Minibinder swaps against a putative gamma-glutamylcyclotransferase

The target is a putative bacterial gamma-glutamylcyclotransferase.

Target sequence: MENVFSYGTLQDPVIQQKLIGRTSKGAKASLNGFRREEIKIDNSIYWILVPDKNTIEKITGQVFEITTAELKAFDDYEGKEYKRSFVELNTGEAAWVYHQ

Starting binder: QPNIDAANLSESEKTEVKSLLREIKELEAGMMSPDDRDEVQEKYLRILAILFANGQEDLMDYYLEKIPKN

Computed backbone of the complex, before any changes:
Amino acid sequence: MENVFSYGTLQDPVIQQKLIGRTSKGAKASLNGFRREEIKIDNSIYWILVPDKNTIEKITGQVFEITTAELKAFDDYEGKEYKRSFVELNTGEAAWVYHQ
Amino acid sequence: QPNIDAANLSESEKTEVKSLLREIKELEAGMMSPDDRDEVQEKYLRILAILFANGQEDLMDYYLEKIPKN
Repeated sequence: MENVFSYGTLQDPVIQQKLIGRTSKGAKASLNGFRREEIKIDNSIYWILVPDKNTIEKITGQVFEITTAELKAFDDYEGKEYKRSFVELNTGEAAWVYHQ
Repeated sequence: QPNIDAANLSESEKTEVKSLLREIKELEAGMMSPDDRDEVQEKYLRILAILFANGQEDLMDYYLEKIPKN
């Protein structure tokens, strides 16, 4: 089993149902040590997460427990724009997070 | 662009999906703030919910590539 922290669309039950054929119960969670940064590409502003030990920003979302096979489906969905790293949540729990 | 009028959806569902797509296009035509991006994401999630309820797998695959994922 793998823990995935999501602050984006992976939290949505329709998205989960489409990607892994079920909805995983999420638990509220948060992540320190990252800040959201706006980047401008052409006419659009995008969010990225940037590691920052000095930030006071708290990234809120949910943590989901999923199988290794299900994690691959999440990777396929996120992987064009995002990559994942293993991080420690504010609870001390370890989880994967998708970031730029 | 996919042809929503040809999709296996009710007439009211076709109208709603086309309205959401028009609103997304308007938001994306200008400078998108983070709030605009969140709004685009919410509208795509509504489209995906309608498509899911009607078994529209190929259309879902198309819009899953378009939605702002995070």

Nothing here is measured: the structures and outcomes all come from a prediction model.

Step 1 swaps binder Ser33 to Leu, Phe52 to Pro and Leu64 to Met. Ser33 grazes target Ile45, Phe52 rests on target Val14 and Gln17, and Leu64 on target Lys18 and Tyr77. Against the parent sequence (the best design so far), I'd call this a heavy loser for predicted binding. The model cannot place the binder reliably. Proline probably distorts helix 2 while removing an aromatic contact.

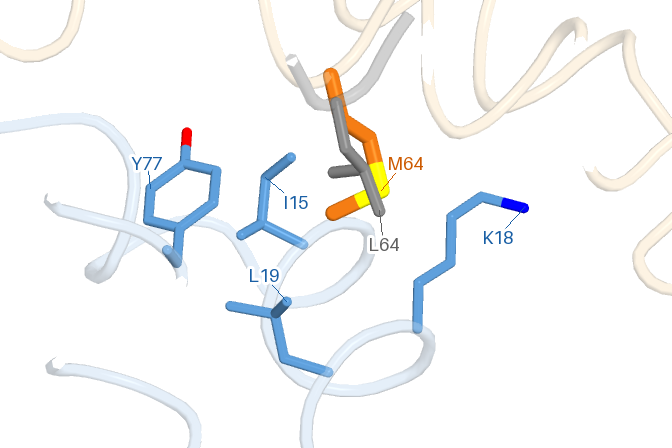
Leu64 to Met near target Ile15, Lys18, Leu19 and Tyr77, with the old side chain gray, the new one orange and target residues blue. Here and below, any dashes link polar atoms that lie close in one sampled model; some don't hold up in repeat predictions, and the text doesn't count them.

Step 2 swaps Glu28 to Gln and Gln41 to Glu. Glu28 has no lasting contact, and Gln41 lies against target Thr9. The computed verdict is a large loss. Gln28 remains free and Glu41 still meets Thr9, while binder Pro34 leaves target Trp47 and the Pro68 backbone bonds to Thr9. These small shifts do not explain the drop.

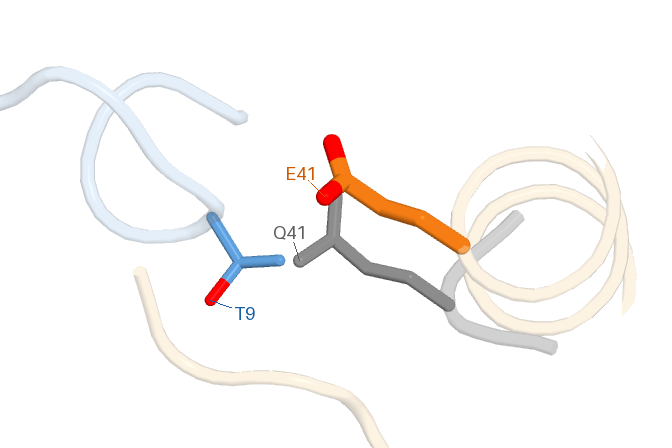
Gln41 to Glu beside target Thr9.

Step 3 pairs Glu28 to Gln with Arg37 to His. Glu28 is free of the target, and Arg37, in helix 2, only brushes target Ile45, Tyr46, Trp47 and Tyr82. Per the model, the pair appears about neutral, so the parent stays. Gln28 hydrogen-bonds to target Ser44, and His37 sits against Tyr46 and Trp47, bonding to Trp47 and the Ile45 backbone. Binder Leu64 loses target Tyr77, which may offset these additions.

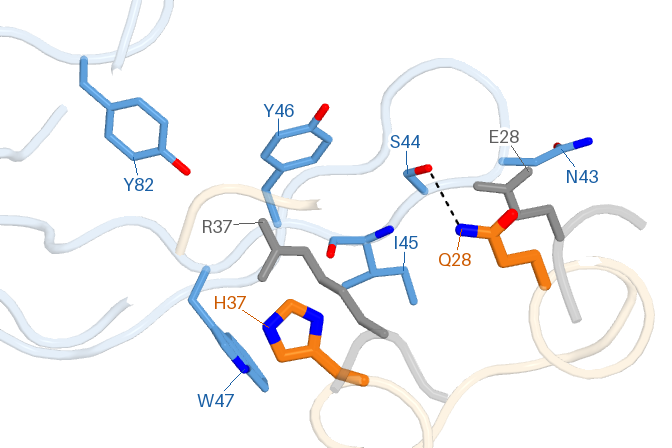
Arg37 to His and Glu28 to Gln near target Ser44, Ile45, Tyr46 and Trp47.

Step 4 swaps Gly30 to Gln, Leu45 to Asn and Leu48 to Tyr. Gly30 is in a loop with no regular contact, Leu45 covers target Asp12 and Ile15, and Leu48 skims target Val14 and Ile15. Versus the parent, predicted binding is far weaker. No dependable complex emerges. Polar asparagine may cover Ile15 poorly, though any of the swaps could contribute.

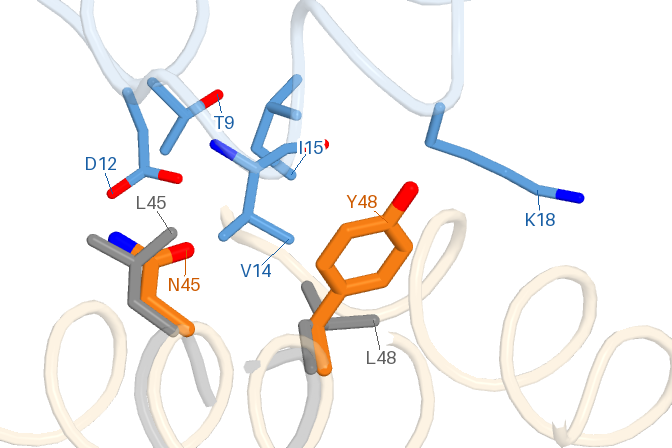
Leu45 to Asn and Leu48 to Tyr, overlaid on the parent pose near target Asp12, Val14 and Ile15.

Step 5 swaps Arg37 to His and Ile67 to Gly. Arg37 brushes the target's Ile45 to Trp47 strand, and Ile67, in the binder's tail, leans on target Thr9. The outcome is a more stable predicted complex, and this becomes the parent. His37 hydrogen-bonds to target Glu38 and nestles against Ile45 and Trp47, while Gly67 just reaches Tyr46. Binder Glu28, Met32 and Gln41 pick up target Ser44, Ile45 and Gly8, respectively. Since His37 brought no net gain in step 3, glycine may help by letting the tail settle, alone or together with the histidine.

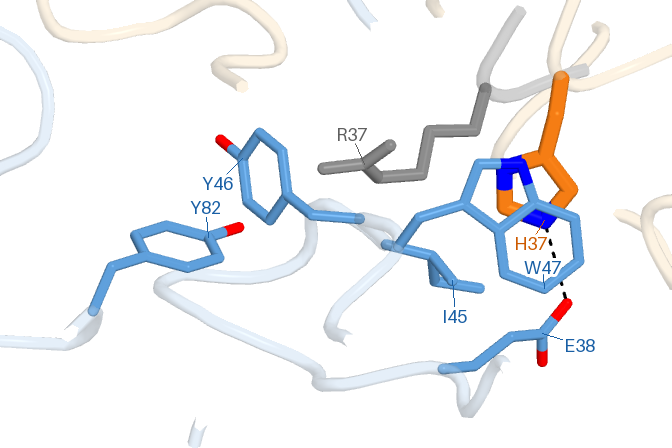
Arg37 to His among target Glu38, Ile45, Tyr46 and Trp47.

Step 6 swaps Lys66 to His and Asn70 to Val. The Lys66 backbone bonds to target Tyr46. Asn70, the last residue, bonds through its backbone to target Ser6, Tyr7, Gly8 and Glu78, and through its side chain to Tyr7 and Tyr82. Judged against the parent, the pair confers diminished predicted binding and is dropped. Both positions keep their backbone bonds, but valine cannot make the side-chain ones, a plausible cause. Binder Lys69 also loses a bond to target Thr9.

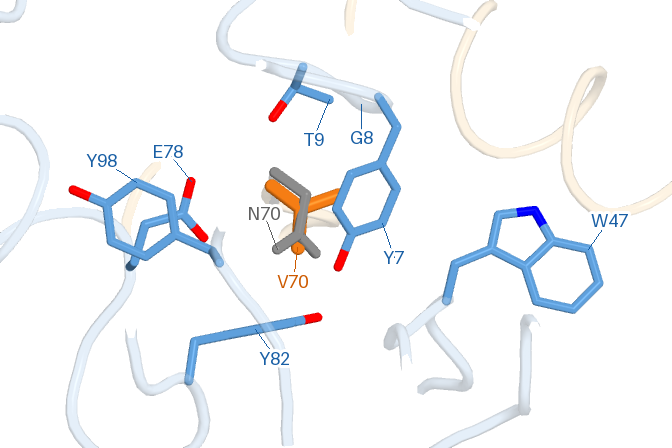
Asn70 to Val near target Tyr7, Gly8, Glu78 and Tyr82.

Step 7 swaps Glu28 to Asp, Phe52 to Ser and Leu64 to Gly. Glu28 touches target Ser44, while Phe52 and Leu64 flank target Lys18. I'd call this a major loser for predicted binding. The binder's placement becomes uncertain. Two large hydrophobic side chains probably leave a gap, and glycine may loosen helix 3.

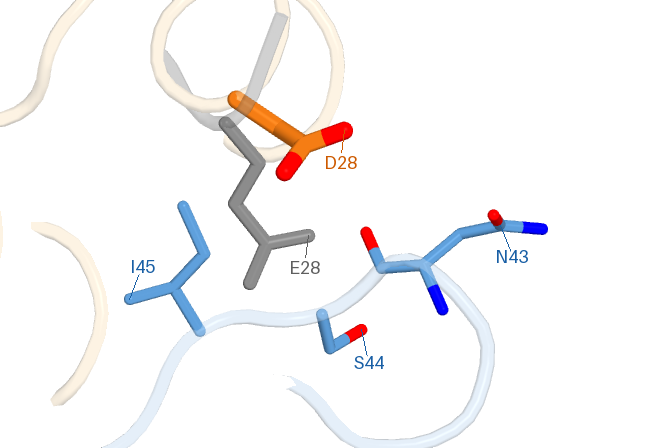
Glu28 to Asp, overlaid on the parent pose near target Asn43, Ser44 and Ile45.

Step 8 swaps Pro34 to Asp, Leu45 to His and Phe52 to Ser. Pro34 grazes target Trp47, Leu45 covers target Thr9, Asp12 and Ile15, and Phe52 spans target Val14, Gln17 and Lys18. The modelled verdict is a steep loss. Asp34 forms a salt bridge with target Arg36 and His45 bonds to Asp12, but His45 misses Ile15 and Ser52 hardly reaches Val14. The new polar links apparently cannot replace hydrophobic cover.

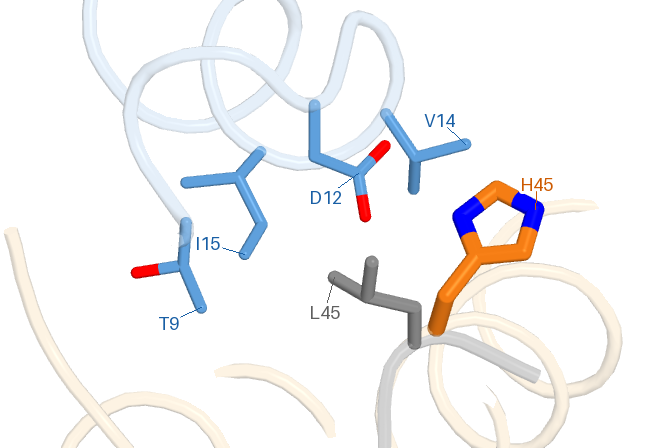
Leu45 to His near target Thr9, Asp12, Val14 and Ile15.

Step 9 swaps Met60 to Asp, Asp61 to Glu and Asn70 to Phe. Met60 lies along target Lys18, Asp61 pairs with its charge, and Asn70 bonds around target Tyr7. Per the model, the set appears to compromise binding severely. There is no trustworthy pose to inspect. Aspartate may suit the lysine's carbon chain poorly, and phenylalanine may crowd the tail's site.

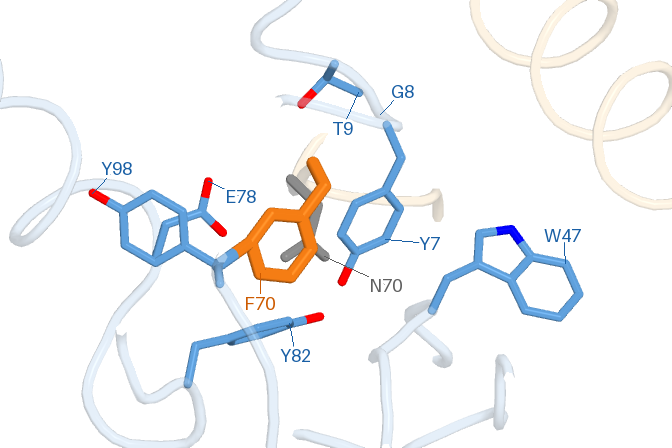
Asn70 to Phe near target Tyr7, Trp47, Glu78 and Tyr82.

Step 10 swaps Glu57 to Arg, Leu64 to Gln and Asn70 to Leu. Glu57 forms a salt bridge with target Lys18, Leu64 sits on target Lys18 and Tyr77, and Asn70 holds the tail near target Tyr7. Next to the parent, expected binding is much weaker. The model settles on no clear arrangement. Arginine likely repels Lys18, and the other swaps give up a nonpolar contact and side-chain hydrogen bonds.

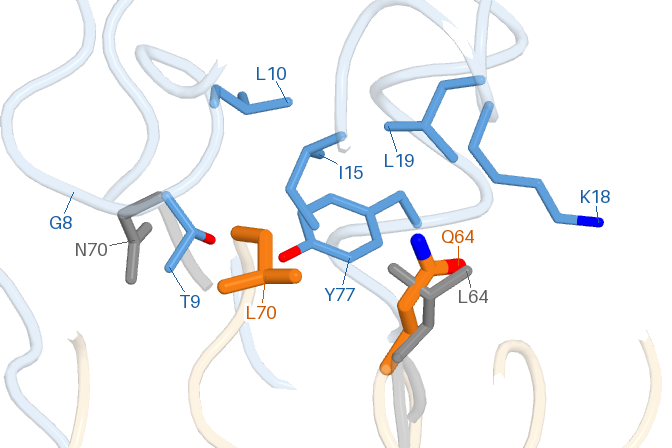
Asn70 to Leu and Leu64 to Gln, overlaid on the parent pose near target Thr9, Lys18 and Tyr77.

Step 11 swaps Lys25 to Glu, Glu28 to Gln and Leu48 to Tyr. Lys25 has no stable contact, Glu28 touches target Ser44, and Leu48 skims target Val14 and Ile15. The set is predicted to stabilize the complex, and it becomes the parent. Glu25 stays free, Gln28 hydrogen-bonds to Ser44 and the target Ile45 backbone, and Tyr48 takes over Ile15 from binder Leu45. The amide's ability to donate hydrogen bonds and the ring's longer reach may both help. Gln28 and Tyr48 each appeared in losing sets earlier, so context seems to matter.

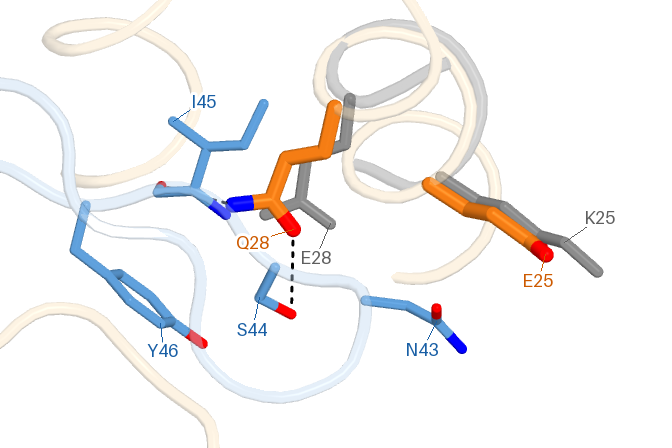
Glu28 to Gln and Lys25 to Glu with target Asn43, Ser44, Ile45 and Tyr46.

Step 12 swaps Asn3 to Asp and Gln41 to Glu. Asn3 makes no consistent contact, and Gln41 rests on target Gly8 and Thr9. Judged against the parent, the pair confers little change in predicted binding and is not kept. Asp3 is still free, and the similarly shaped Glu41 keeps both contacts.

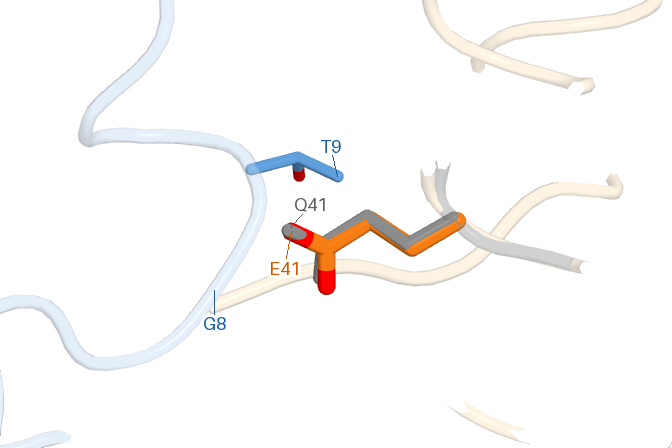
Gln41 to Glu beside target Gly8 and Thr9.

Step 13 combines Gln41 to Glu with Glu57 to Asp. Gln41 meets target Gly8 and Thr9, and Glu57 pairs with target Lys18. I'd call this neutral for predicted binding, and the parent stands. Glu41 holds its contacts and Asp57 preserves the salt bridge, suggesting that charge matters more than length at 57.

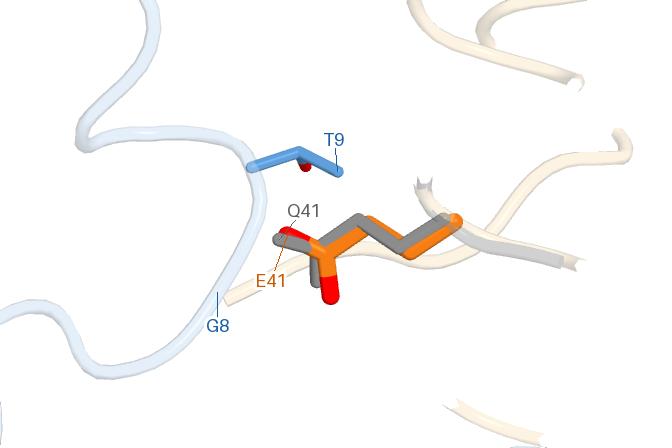
Gln41 to Glu against target Gly8 and Thr9.

Step 14 swaps Asp61 to Ala and Asn70 to Asp. Asp61 bridges to target Lys18, and the Asn70 side chain now bonds to target Tyr7 and Glu78. The predicted verdict is a large loss. The binder finds no reliable seat. Alanine removes a salt bridge, and Asp70 would probably repel Glu78.

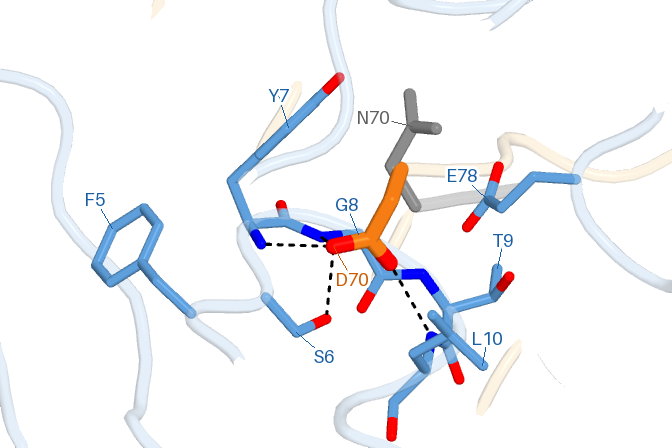
Asn70 to Asp near target Ser6, Tyr7, Gly8 and Glu78.

Step 15 swaps Tyr48 to Asp and Asn70 to Arg. Tyr48 covers target Ile15, and Asn70 fits against target Tyr7 and Tyr82. Per the model, the pair appears to undermine binding badly. The pose is too uncertain to read. A charge likely suits Ile15 poorly, and arginine may be too long for the tail's site.

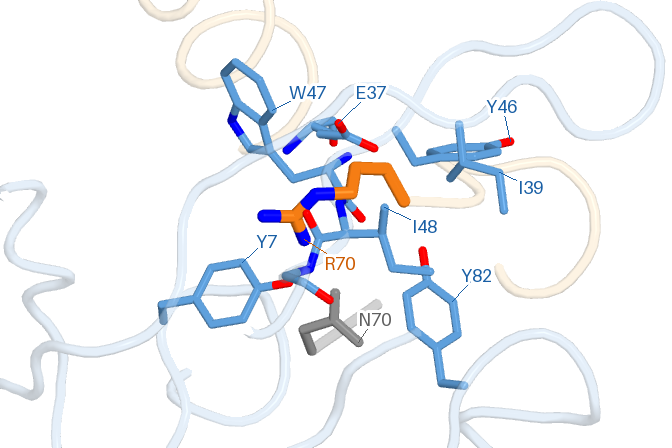
Asn70 to Arg, overlaid on the parent pose near target Tyr7, Tyr46, Trp47 and Tyr82.

Step 16 swaps Met32 to Phe, Gln41 to Tyr and Leu45 to Phe. Met32 touches target Ile45, Gln41 target Gly8 and Thr9, and Leu45 target Thr9 and Asp12. Versus the parent, computed binding is weaker. Phe32 and Phe45 keep the same partners, while Tyr41 trades Gly8 for target Trp47 and bonds to its backbone. The contacts offer no clear cause, though the added bulk may strain the fit.

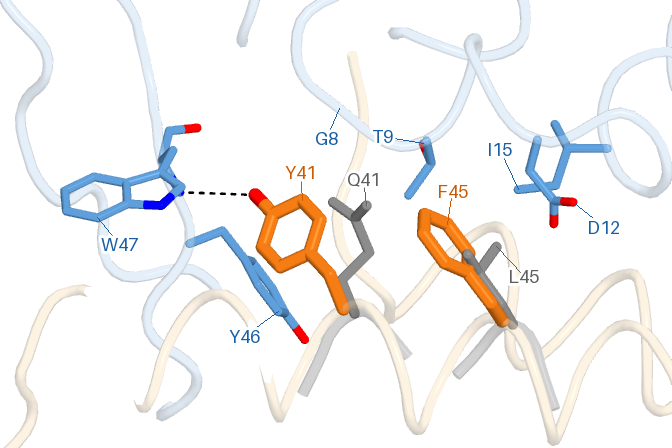
Gln41 to Tyr and Leu45 to Phe near target Gly8, Thr9, Asp12 and Trp47.

Step 17 swaps Glu57 to Tyr and Met60 to Trp. Both old residues engage target Lys18, Glu57 by charge and Met60 by nonpolar contact. The outcome is a strongly destabilized predicted complex. No convincing placement remains, probably because a salt bridge goes and large rings crowd the lysine.

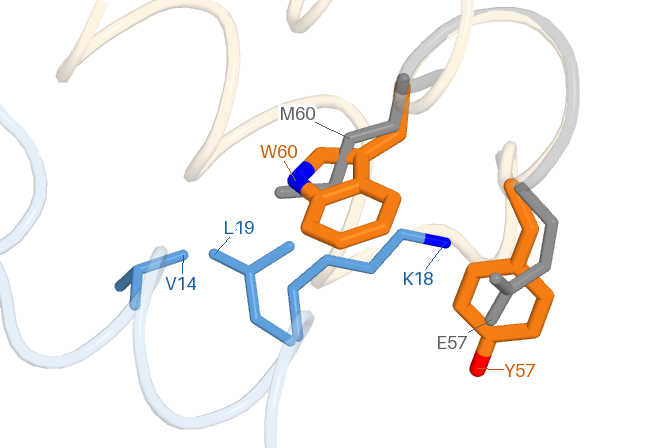
Met60 to Trp and Glu57 to Tyr, overlaid on the parent pose near target Val14, Lys18 and Leu19.

The best design is the one from step 11, predicted to bind far better than the start, with a confidently modelled interface. It carries Lys25 to Glu, Glu28 to Gln, Arg37 to His, Leu48 to Tyr and Ile67 to Gly.

Final binder: QPNIDAANLSESEKTEVKSLLREIEELQAGMMSPDDHDEVQEKYLRIYAILFANGQEDLMDYYLEKGPKN

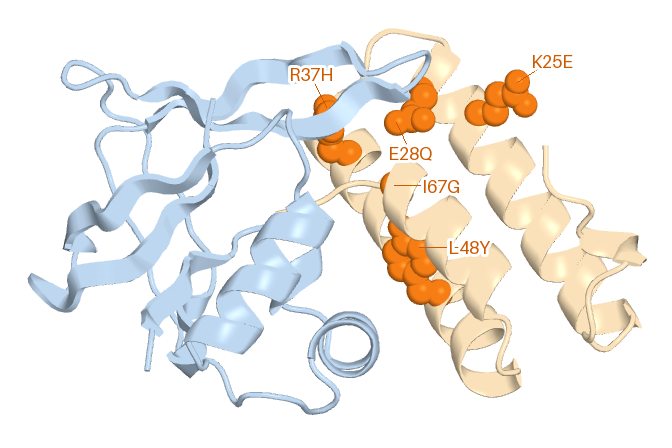
The final complex, with the target pale blue, the binder pale orange and the side chains that differ from the start as orange spheres.

Because the swaps come in groups, preferences at single positions are inferences. Around target Lys18, the predictions favor acidic residues at binder 57 and 61, with hydrophobic Met60 and Leu64 alongside. Along the target's Thr9 to Gln17 stretch, they favor Leu45, Tyr48 and Phe52. At the target's Ser44 to Trp47 strand, they favor the hydrogen bonding of Gln28 and the compact polar ring of His37. In the tail, they favor Gly67, backbone bonds from Pro68 and Lys69 to target Thr9, and a small neutral amide at 70 by target Tyr7 and Glu78. Binder 41 accepts Gln or Glu in the final setting.

The predictions disfavor sets that replace Asn70 or Phe52, put polar residues at binder 45 or 64, remove an acid facing target Lys18, or add several bulky rings at once.